Q: What is the target, and where does the binder sit?

A: It is an AraC family transcriptional regulator from the Klebsiella/Raoultella group, possibly just one domain. A 68-residue, three-helix minibinder lies against a mostly helical site, where an isoleucine-rich patch adjoins polar and charged side chains. Every structure and outcome here is a model's prediction, untested by experiment.

Q: The target sequence is: MHHQVQLSDSIISNSQALVNFAIQYIYQNINNNISVYDISEYLQVSRQYVHRIFKKQTGVTVNKFISNKKIEYAIMDIILGIEDTDSAYLKYNFKSKHAFVDQIQHYIHTTPALYSLPALAAYKK

The starting binder is: SPLEEVMQQLKVVVARMEQGDLSKATNKRFPDLWDKYFRIDATESGDPEDAEKLEERADARAAADALQ

Structure prediction before any mutation:
């Protein structure tokens, strides 16, 4: 894709499209390590620009969004018996079981609207 | 097993969430069950560091709650 930035109102529309593409990329690669660099290369924009537009439009950093989605998928994998704690942290690329458990517990205790988990009603079974 | 029993209770809570139950009771029950799950998992692992890390997190969470 060689199309570059268009000006005026299309700049706002272009940044929305880029964030949507970034989110799709994240879902498609949720089992892999994902860096802001990977996203910036995919979108063909700078890492600084990815950070800015993603935070502006979603309200959270790219890295926080990725970790939250990995946590949501891991929670459902464990509840459904697809993975256990030992296999789930490896599947979602956490550096250690302790870091994984810590992040799940933090998410669960700080996120009261759990119905937004992408794996609740639509999780493949 | 104790772990399977907690997983069954978690499945019930998830089913309520899927039906739209976002009550304070559900939002308290889900984290409580996960804390129990990880406590049992740490005990069954046999690694004392797992249990120690869980206790450190529980203490930090309690301290944070007390500062509200």
């Amino acid at each position: 894709m060689h199309h570059q930035v268009q000006l005026s109102d299309s700049i706002i529309s272009n940044s929305q499209a880029l964030v949507n593409f970034a989110i799709q990329y994240i879902y498609q690669n949720i089992n892999n390590n994902i860096s802001v660099y990977d996203i910036s290369e995919y979108l063909q924009v700078s890492r600084q620009y990815v950070h800015r537009i993603f935070k502006k439009q979603t309200g959270v950093t790219v890295n926080k969004f990725i970790s939250n989605k990995k946590i949501e998928y891991a929670i459902m994998d464990i509840i459904l018996g697809i993975e256990d704690t030992d296999s789930a942290y490896l599947k979602y690329n956490f550096k250690s079981k302790h870091a994984f458990v810590d992040q799940i517990q933090h998410y669960i205790h700080t996120t009261p609207a759990l119905y937004s988990l992408p794996a609740l009603a639509a999780y493949k079974k | 097993s104790p772990l399977e029993e907690v997983m069954q209770q978690l499945k019930v809570v998830v089913a309520r969430m899927e039906q739209g139950d976002l009550s304070k009771a559900t939002n308290k029950r889900f984290p409580d069950l996960w804390d129990k799950y990880f406590r049992i998992d740490a005990t069954e692992s046999g690694d004392p560091e797992d249990a120690e890390k869980l206790e450190e997190r529980a203490d930090a969470r309690a301290a944070a709650d007390a500062l509200q």

Each design edits the best binder so far, called the parent. What does Met7→Arg do?

A: Met7, in binder helix 1, rests on the target's Ile79. With arginine, computed binding goes up, and this becomes the parent. Arg7 still touches Ile79, hydrogen-bonds to its backbone and reaches target Gly81. Its long stem probably preserves the packing while its tip adds a polar anchor.

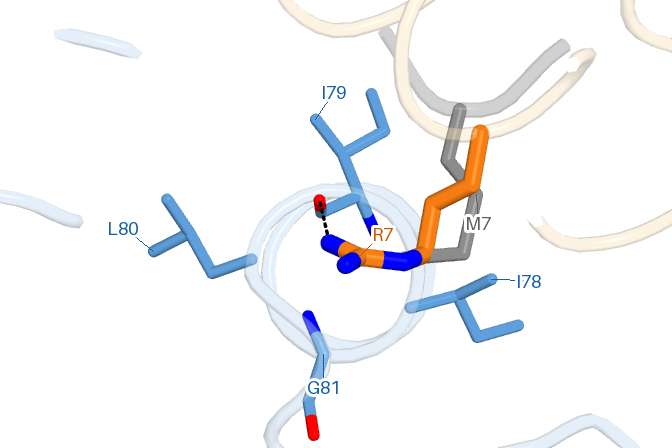
Met7→Arg near target Ile79 and Gly81, with the old side chain gray, the new one orange and target residues blue. Here and below, any dashes link polar atoms that lie close in one sampled model; the text goes by what most predictions agree on, which may be fewer bonds.

Q: What about Arg7→Tyr?

A: This replaces the side chain bonded to the target's Ile79 backbone. The modelled interaction gets much weaker, and no reliable pose emerges. A rigid ring may fit poorly where flexible methionine or arginine can lie.

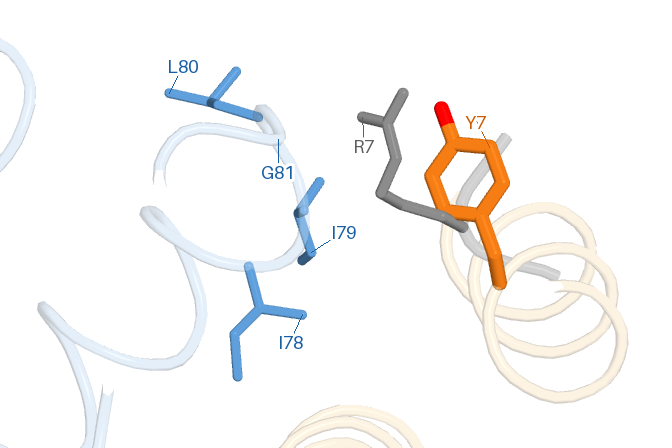
Arg7→Tyr beside target Ile79 and Gly81.

Q: And Phe38→Gln with Arg61→His?

A: Phe38 in helix 2 nestles against target Val101, Ile104 and Gln105, while Arg61 in helix 3 touches target His109. The pair is predicted to be severely damaging, leaving the binder's placement uncertain. Lost hydrophobic packing is a plausible cause, though the edits cannot be separated.

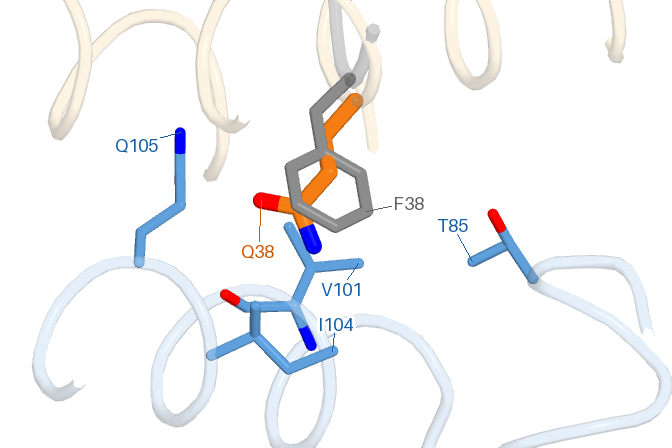
Phe38→Gln among target Val101, Ile104 and Gln105.

Q: How do Glu18→Gln and Asn27→Arg fare?

A: Glu18 in helix 1 forms a salt bridge with target Lys124; Asn27 in helix 2 meets target Pro112 and the Ala113 backbone. Computed binding is about unchanged, so the parent stays. Gln18 bonds to the target's Pro118 backbone and touches Ala119, while Arg27 finds no lasting partner. These contacts seem exchangeable.

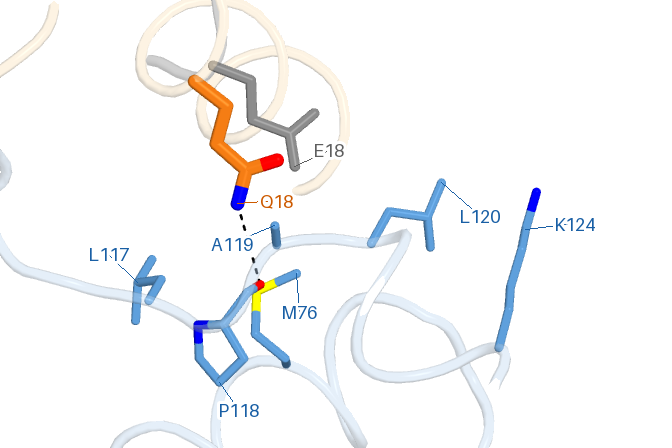
Glu18→Gln near target Pro118, Ala119 and Lys124.

Q: What happens with Phe38→Arg alone?

A: The ring lying against target Val101, Ile104 and Gln105 is removed. Computed binding goes down sharply, with no dependable pose. This largely nonpolar spot probably cannot accommodate a buried charge.

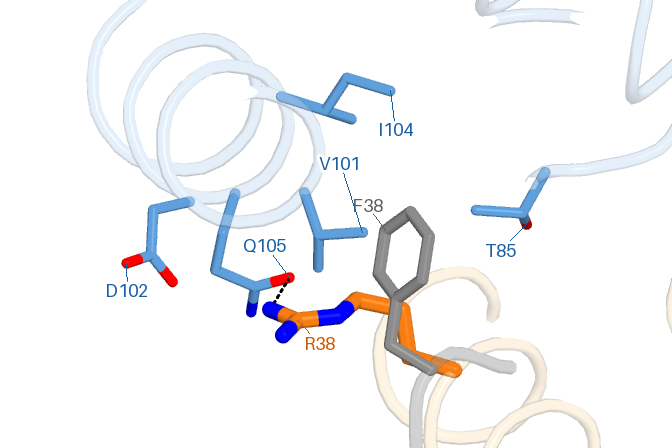
Phe38→Arg among target Val101, Ile104 and Gln105.

Q: And Phe30→Gln?

A: Phe30, in helix 2, leans on target Ile79. The edit is predicted to be highly damaging, and the binder cannot be placed with confidence. A polar amide is likely a poor substitute for a ring covering isoleucine.

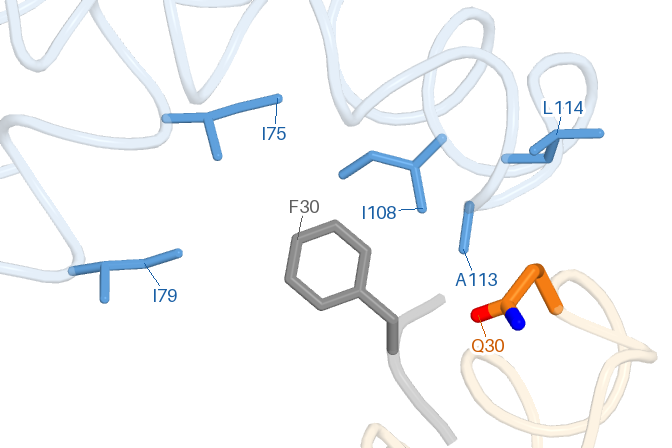
Phe30→Gln near target Ile79 and Ile108.

Q: What comes of Pro31→Ala with Trp34→Phe?

A: Both are in helix 2. Pro31 touches target Ile108 and His109, and Trp34 covers target Ile75, Ile78, Ile79 and Ile108. The modelled interaction gets stronger, and both edits carry forward. Phe34 covers the same isoleucines, Ala31 touches His109, and binder Phe38 gains target Thr85, although binder Arg57 leaves target Val101. Alanine may suit the helix better than proline, but this design alone cannot assign credit.

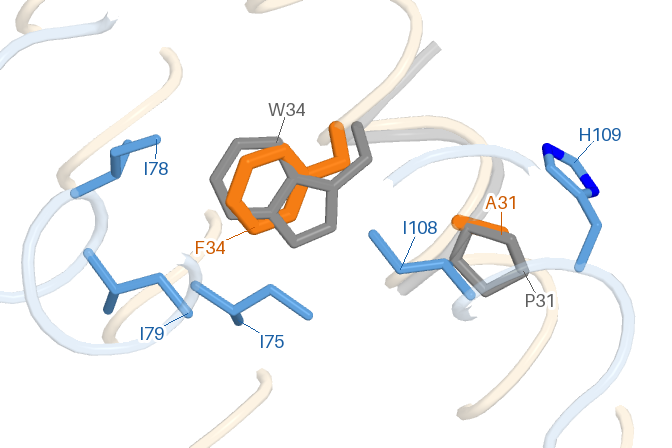
Pro31→Ala and Trp34→Phe against target Ile75, Ile78, Ile79, Ile108 and His109.

Q: What about Arg7→Trp with Arg61→Asn?

A: These arginines hydrogen-bond to the target's Ile79 backbone and His109, respectively. Computed binding goes far down, and no convincing pose remains. That echoes tyrosine's apparent misfit at position 7, though Asn61 may contribute.

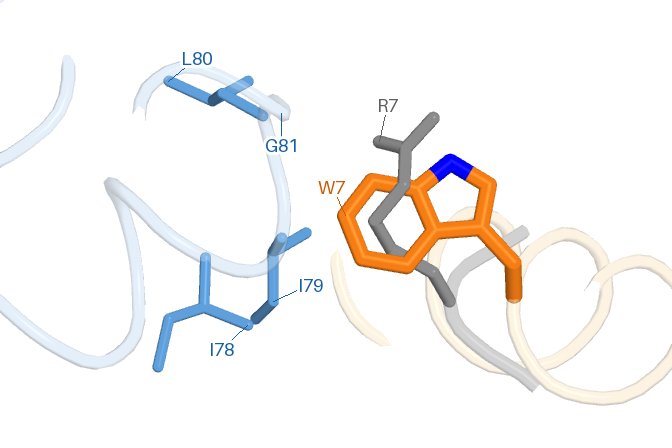
Arg7→Trp beside target Ile79 and Gly81.

Q: And Asp50→Leu?

A: Asp50, in helix 3, hydrogen-bonds to target His98. Leucine is predicted to be advantageous and joins the parent. It lies against both His98 and Val101 of the target, and hydrogen bonds appear from binder Asp41, Ser45 and Asp47 to target Thr85, Lys97 and His98, respectively. Nonpolar packing may settle this region so that its polar neighbours can engage.

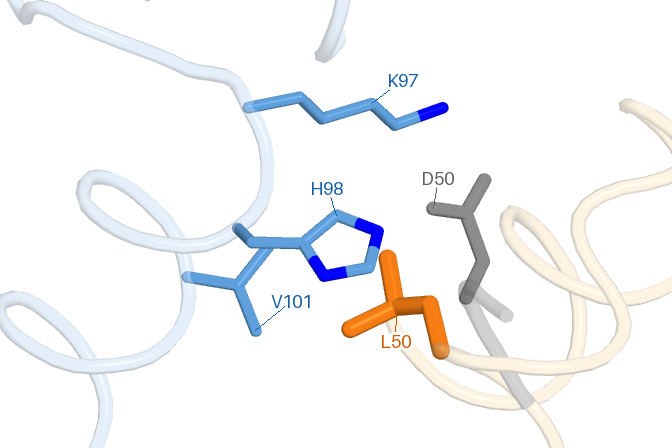
Asp50→Leu near target Lys97, His98 and Val101.

Q: How do Asn27→Phe and Phe38→Tyr fare?

A: In this parent Asn27 has no regular partner, while Phe38 contacts target Thr85, Val101, Ile104 and Gln105. The modelled interaction gets far weaker, with no trustworthy placement. Tyrosine's hydroxyl may be hard to bury there, but Phe27 could share the blame.

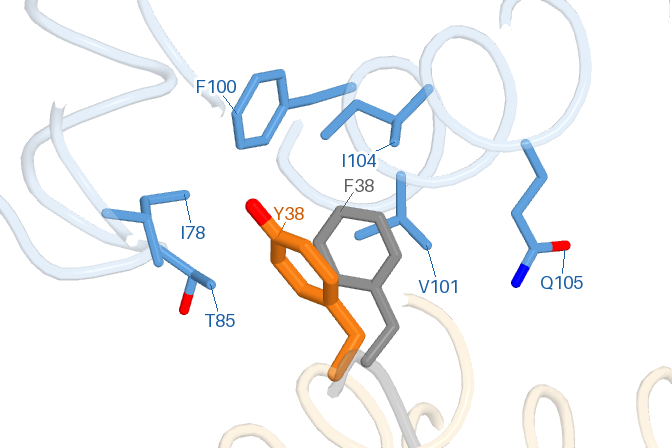
Phe38→Tyr among target Thr85, Val101, Ile104 and Gln105.

Q: What does the reversal Phe34→Trp do?

A: Phe34 sits on the target's isoleucine cluster. Tryptophan is predicted to be tolerated without clear gain, so phenylalanine stays. Trp34 touches the same residues, though binder Arg7 loses target Gly81. Either ring seems to serve, suggesting that the earlier gain owed more to Ala31.

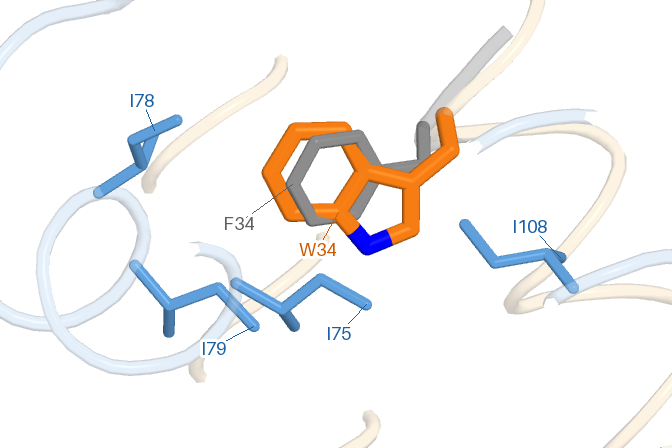
Phe34→Trp against target Ile75, Ile78, Ile79 and Ile108.

Q: And Asp35→Leu?

A: Asp35, in helix 2, hydrogen-bonds to target Gln105 and His109. Computed binding goes down steeply. Leu35 merely rests on Gln105, binder Phe38 loses that residue, and the salt bridge from binder Arg57 to target Asp102 disappears. Aspartate probably organizes a polar network that leucine cannot support.

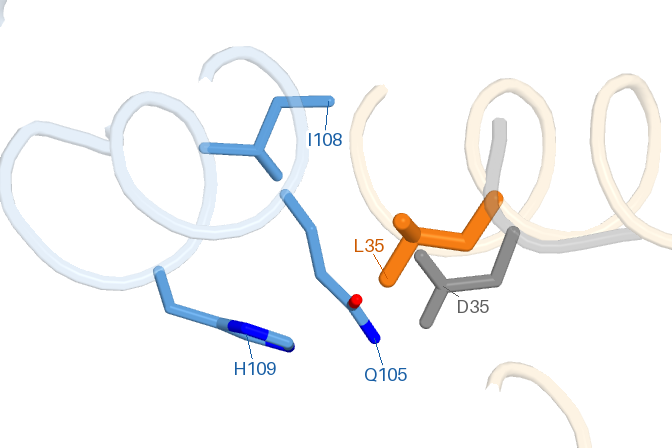
Asp35→Leu near target Gln105 and His109.

Q: What about Asn27→Leu?

A: Asn27 has no consistent hold on the target. The modelled interaction stays about level, and the parent is kept. Leu27 reaches target Leu114 and Tyr115, perhaps too peripherally to matter.

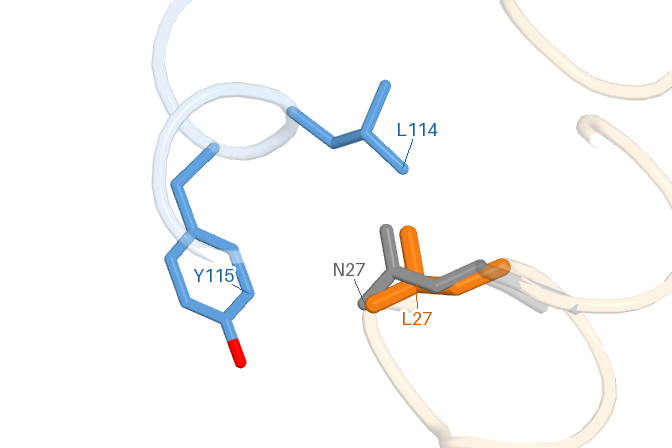
Asn27→Leu beside target Leu114 and Tyr115.

Q: What happens with Phe38→Leu and Arg61→Tyr?

A: Phe38 occupies the spot lined by target Thr85, Val101, Ile104 and Gln105, and Arg61 bonds to target His109. The pair is predicted to be tolerated, but does not displace the parent. Leu38 retains Val101 and Ile104, while Tyr61 touches Gln105 and His109 and bonds to target His106. Binder Lys53 loses its salt bridge to target Asp102. Leucine likely preserves the essential nonpolar packing, although Tyr61 could be offsetting a loss.

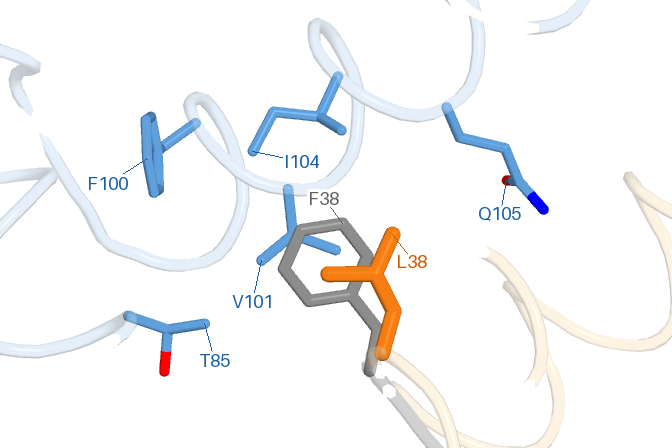
Phe38→Leu among target Thr85, Val101, Ile104 and Gln105.

Q: And Asn27→His with Arg57→Lys?

A: Asn27 is largely unengaged; Arg57, in helix 3, forms a salt bridge with target Asp102 and a hydrogen bond with Gln105. Computed binding hardly moves, and neither edit is kept. Lys57 makes the same links, so either positive side chain seems adequate. His27 bonds to the backbone of target Ile108 and Thr111 and touches Pro112, without evident benefit.

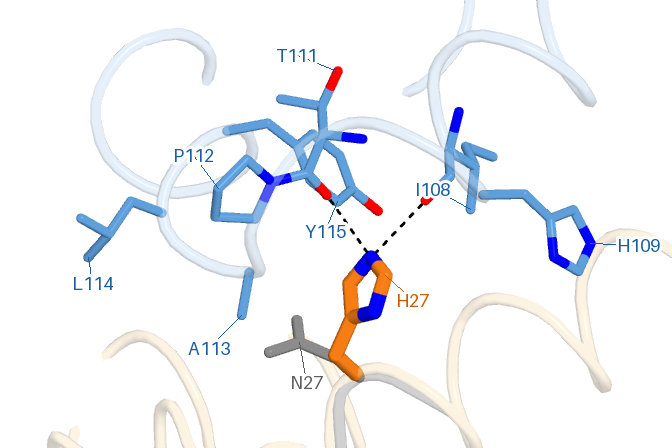
Asn27→His near target Ile108, Thr111 and Pro112.

Q: How does Asn27→Ile fare?

A: Again, the asparagine has no stable contact to give up. Isoleucine is predicted to be neutral, leaving the parent in place. It touches target Tyr115, which apparently adds little.

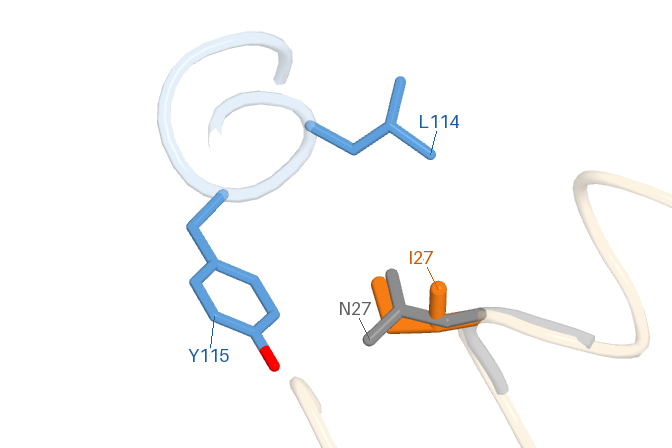
Asn27→Ile beside target Leu114 and Tyr115.

Q: What about Asp41→Trp with Asp47→Gln?

A: Asp41 in helix 2 bonds to target Thr85 and pairs with the charge of Lys97; Asp47, in a loop, bonds to target His98. The modelled interaction gets much weaker. Both new residues touch target Val101, with Trp41 also on Thr85, but the binder shifts: its Lys11 and Val14 leave target Ile79, and its Phe34 leaves Ile78. Lost polar anchors, added bulk or both may be responsible.

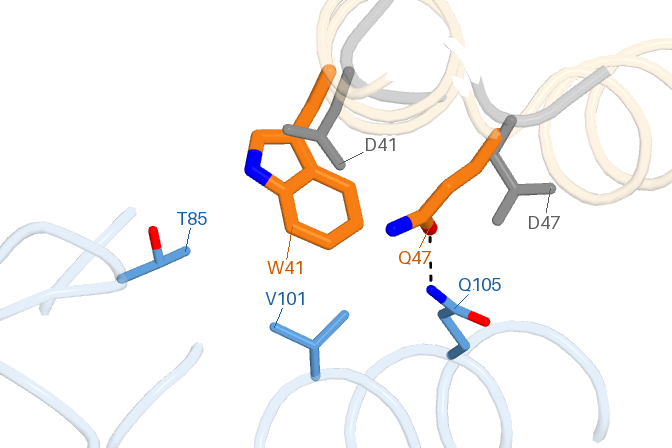
Asp41→Trp and Asp47→Gln near target Thr85, Val101 and Gln105.

Q: And Met17→Glu with Asn27→Met?

A: Neither Met17, in helix 1, nor Asn27 steadily engages the target in this parent. Computed binding remains much the same, so the parent stands. Glu17 meets target Tyr115 and Met27 meets target Pro112, again suggesting a permissive rim.

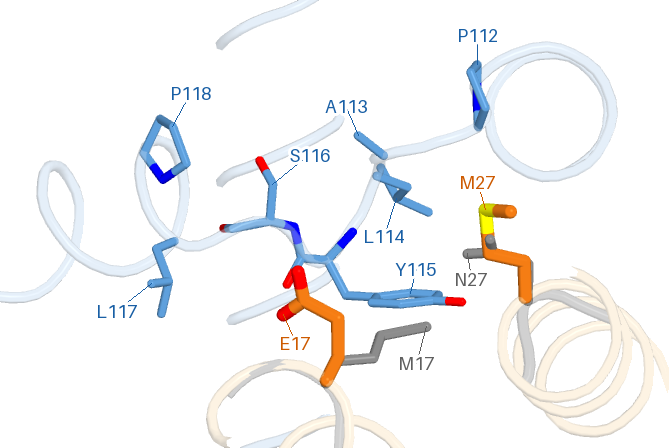
Met17→Glu and Asn27→Met near target Pro112 and Tyr115.

Q: What does Leu50→Thr do?

A: Leu50 lies against target His98 and Val101. Threonine is predicted to be damaging, so leucine stays. The binder adopts a different pose, with Thr50 hydrogen-bonding to target His109. Like aspartate, this small polar residue probably lacks the nonpolar reach to cover Val101.

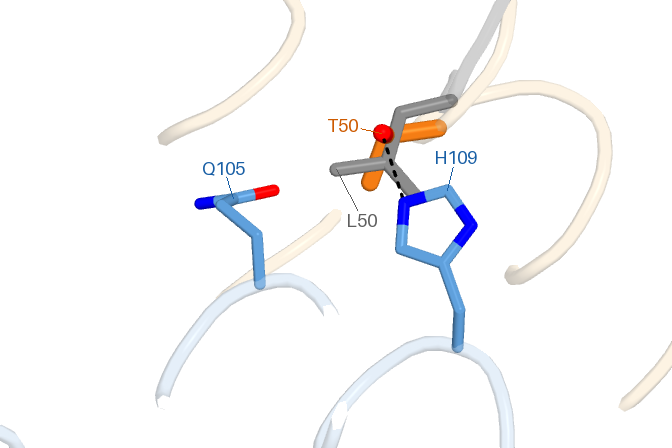
Leu50→Thr with target Gln105 and His109.

Q: Which design is best overall?

A: The one carrying Met7→Arg, Pro31→Ala, Trp34→Phe and Asp50→Leu. Its modelled interaction is far stronger than the starting binder's, and its interface is confidently predicted.

Its sequence is: SPLEEVRQQLKVVVARMEQGDLSKATNKRFADLFDKYFRIDATESGDPELAEKLEERADARAAADALQ

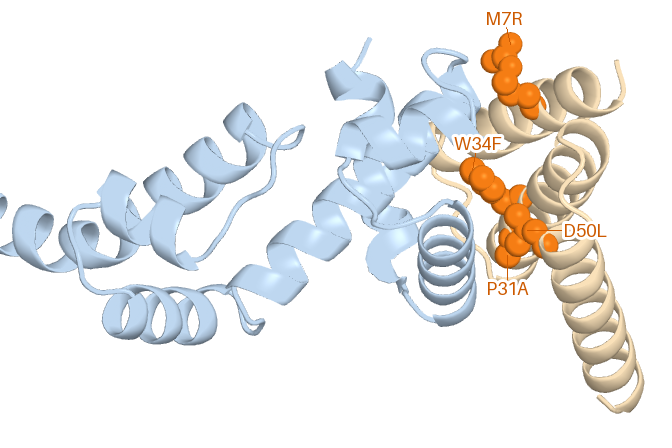
The final complex, with the target pale blue, the binder pale orange and side chains that differ from the start as orange spheres.

Q: So what does this target want from a binder?

A: The predictions favor a hydrophobic centre on binder helix 2: Phe30 and either phenylalanine or tryptophan at 34 over the target's isoleucines, probably alanine rather than proline at 31, and phenylalanine, or possibly leucine, at 38 against target Val101 and Ile104. Binder Leu50 extends that packing, while Arg7 reaches the target's Ile79 backbone.

They also favor matched polar partners around it: binder Asp35 for target Gln105 and His109, a positive residue at 57 for target Asp102, and probably binder Asp41 and Asp47 for target Lys97 and His98. Extra contacts from binder positions 17, 18 and 27 bring little predicted gain. The choices to avoid appear to be aromatic rings at 7, polar side chains at 30, 38 or 50, and hydrophobic replacements for the aspartates in that polar network.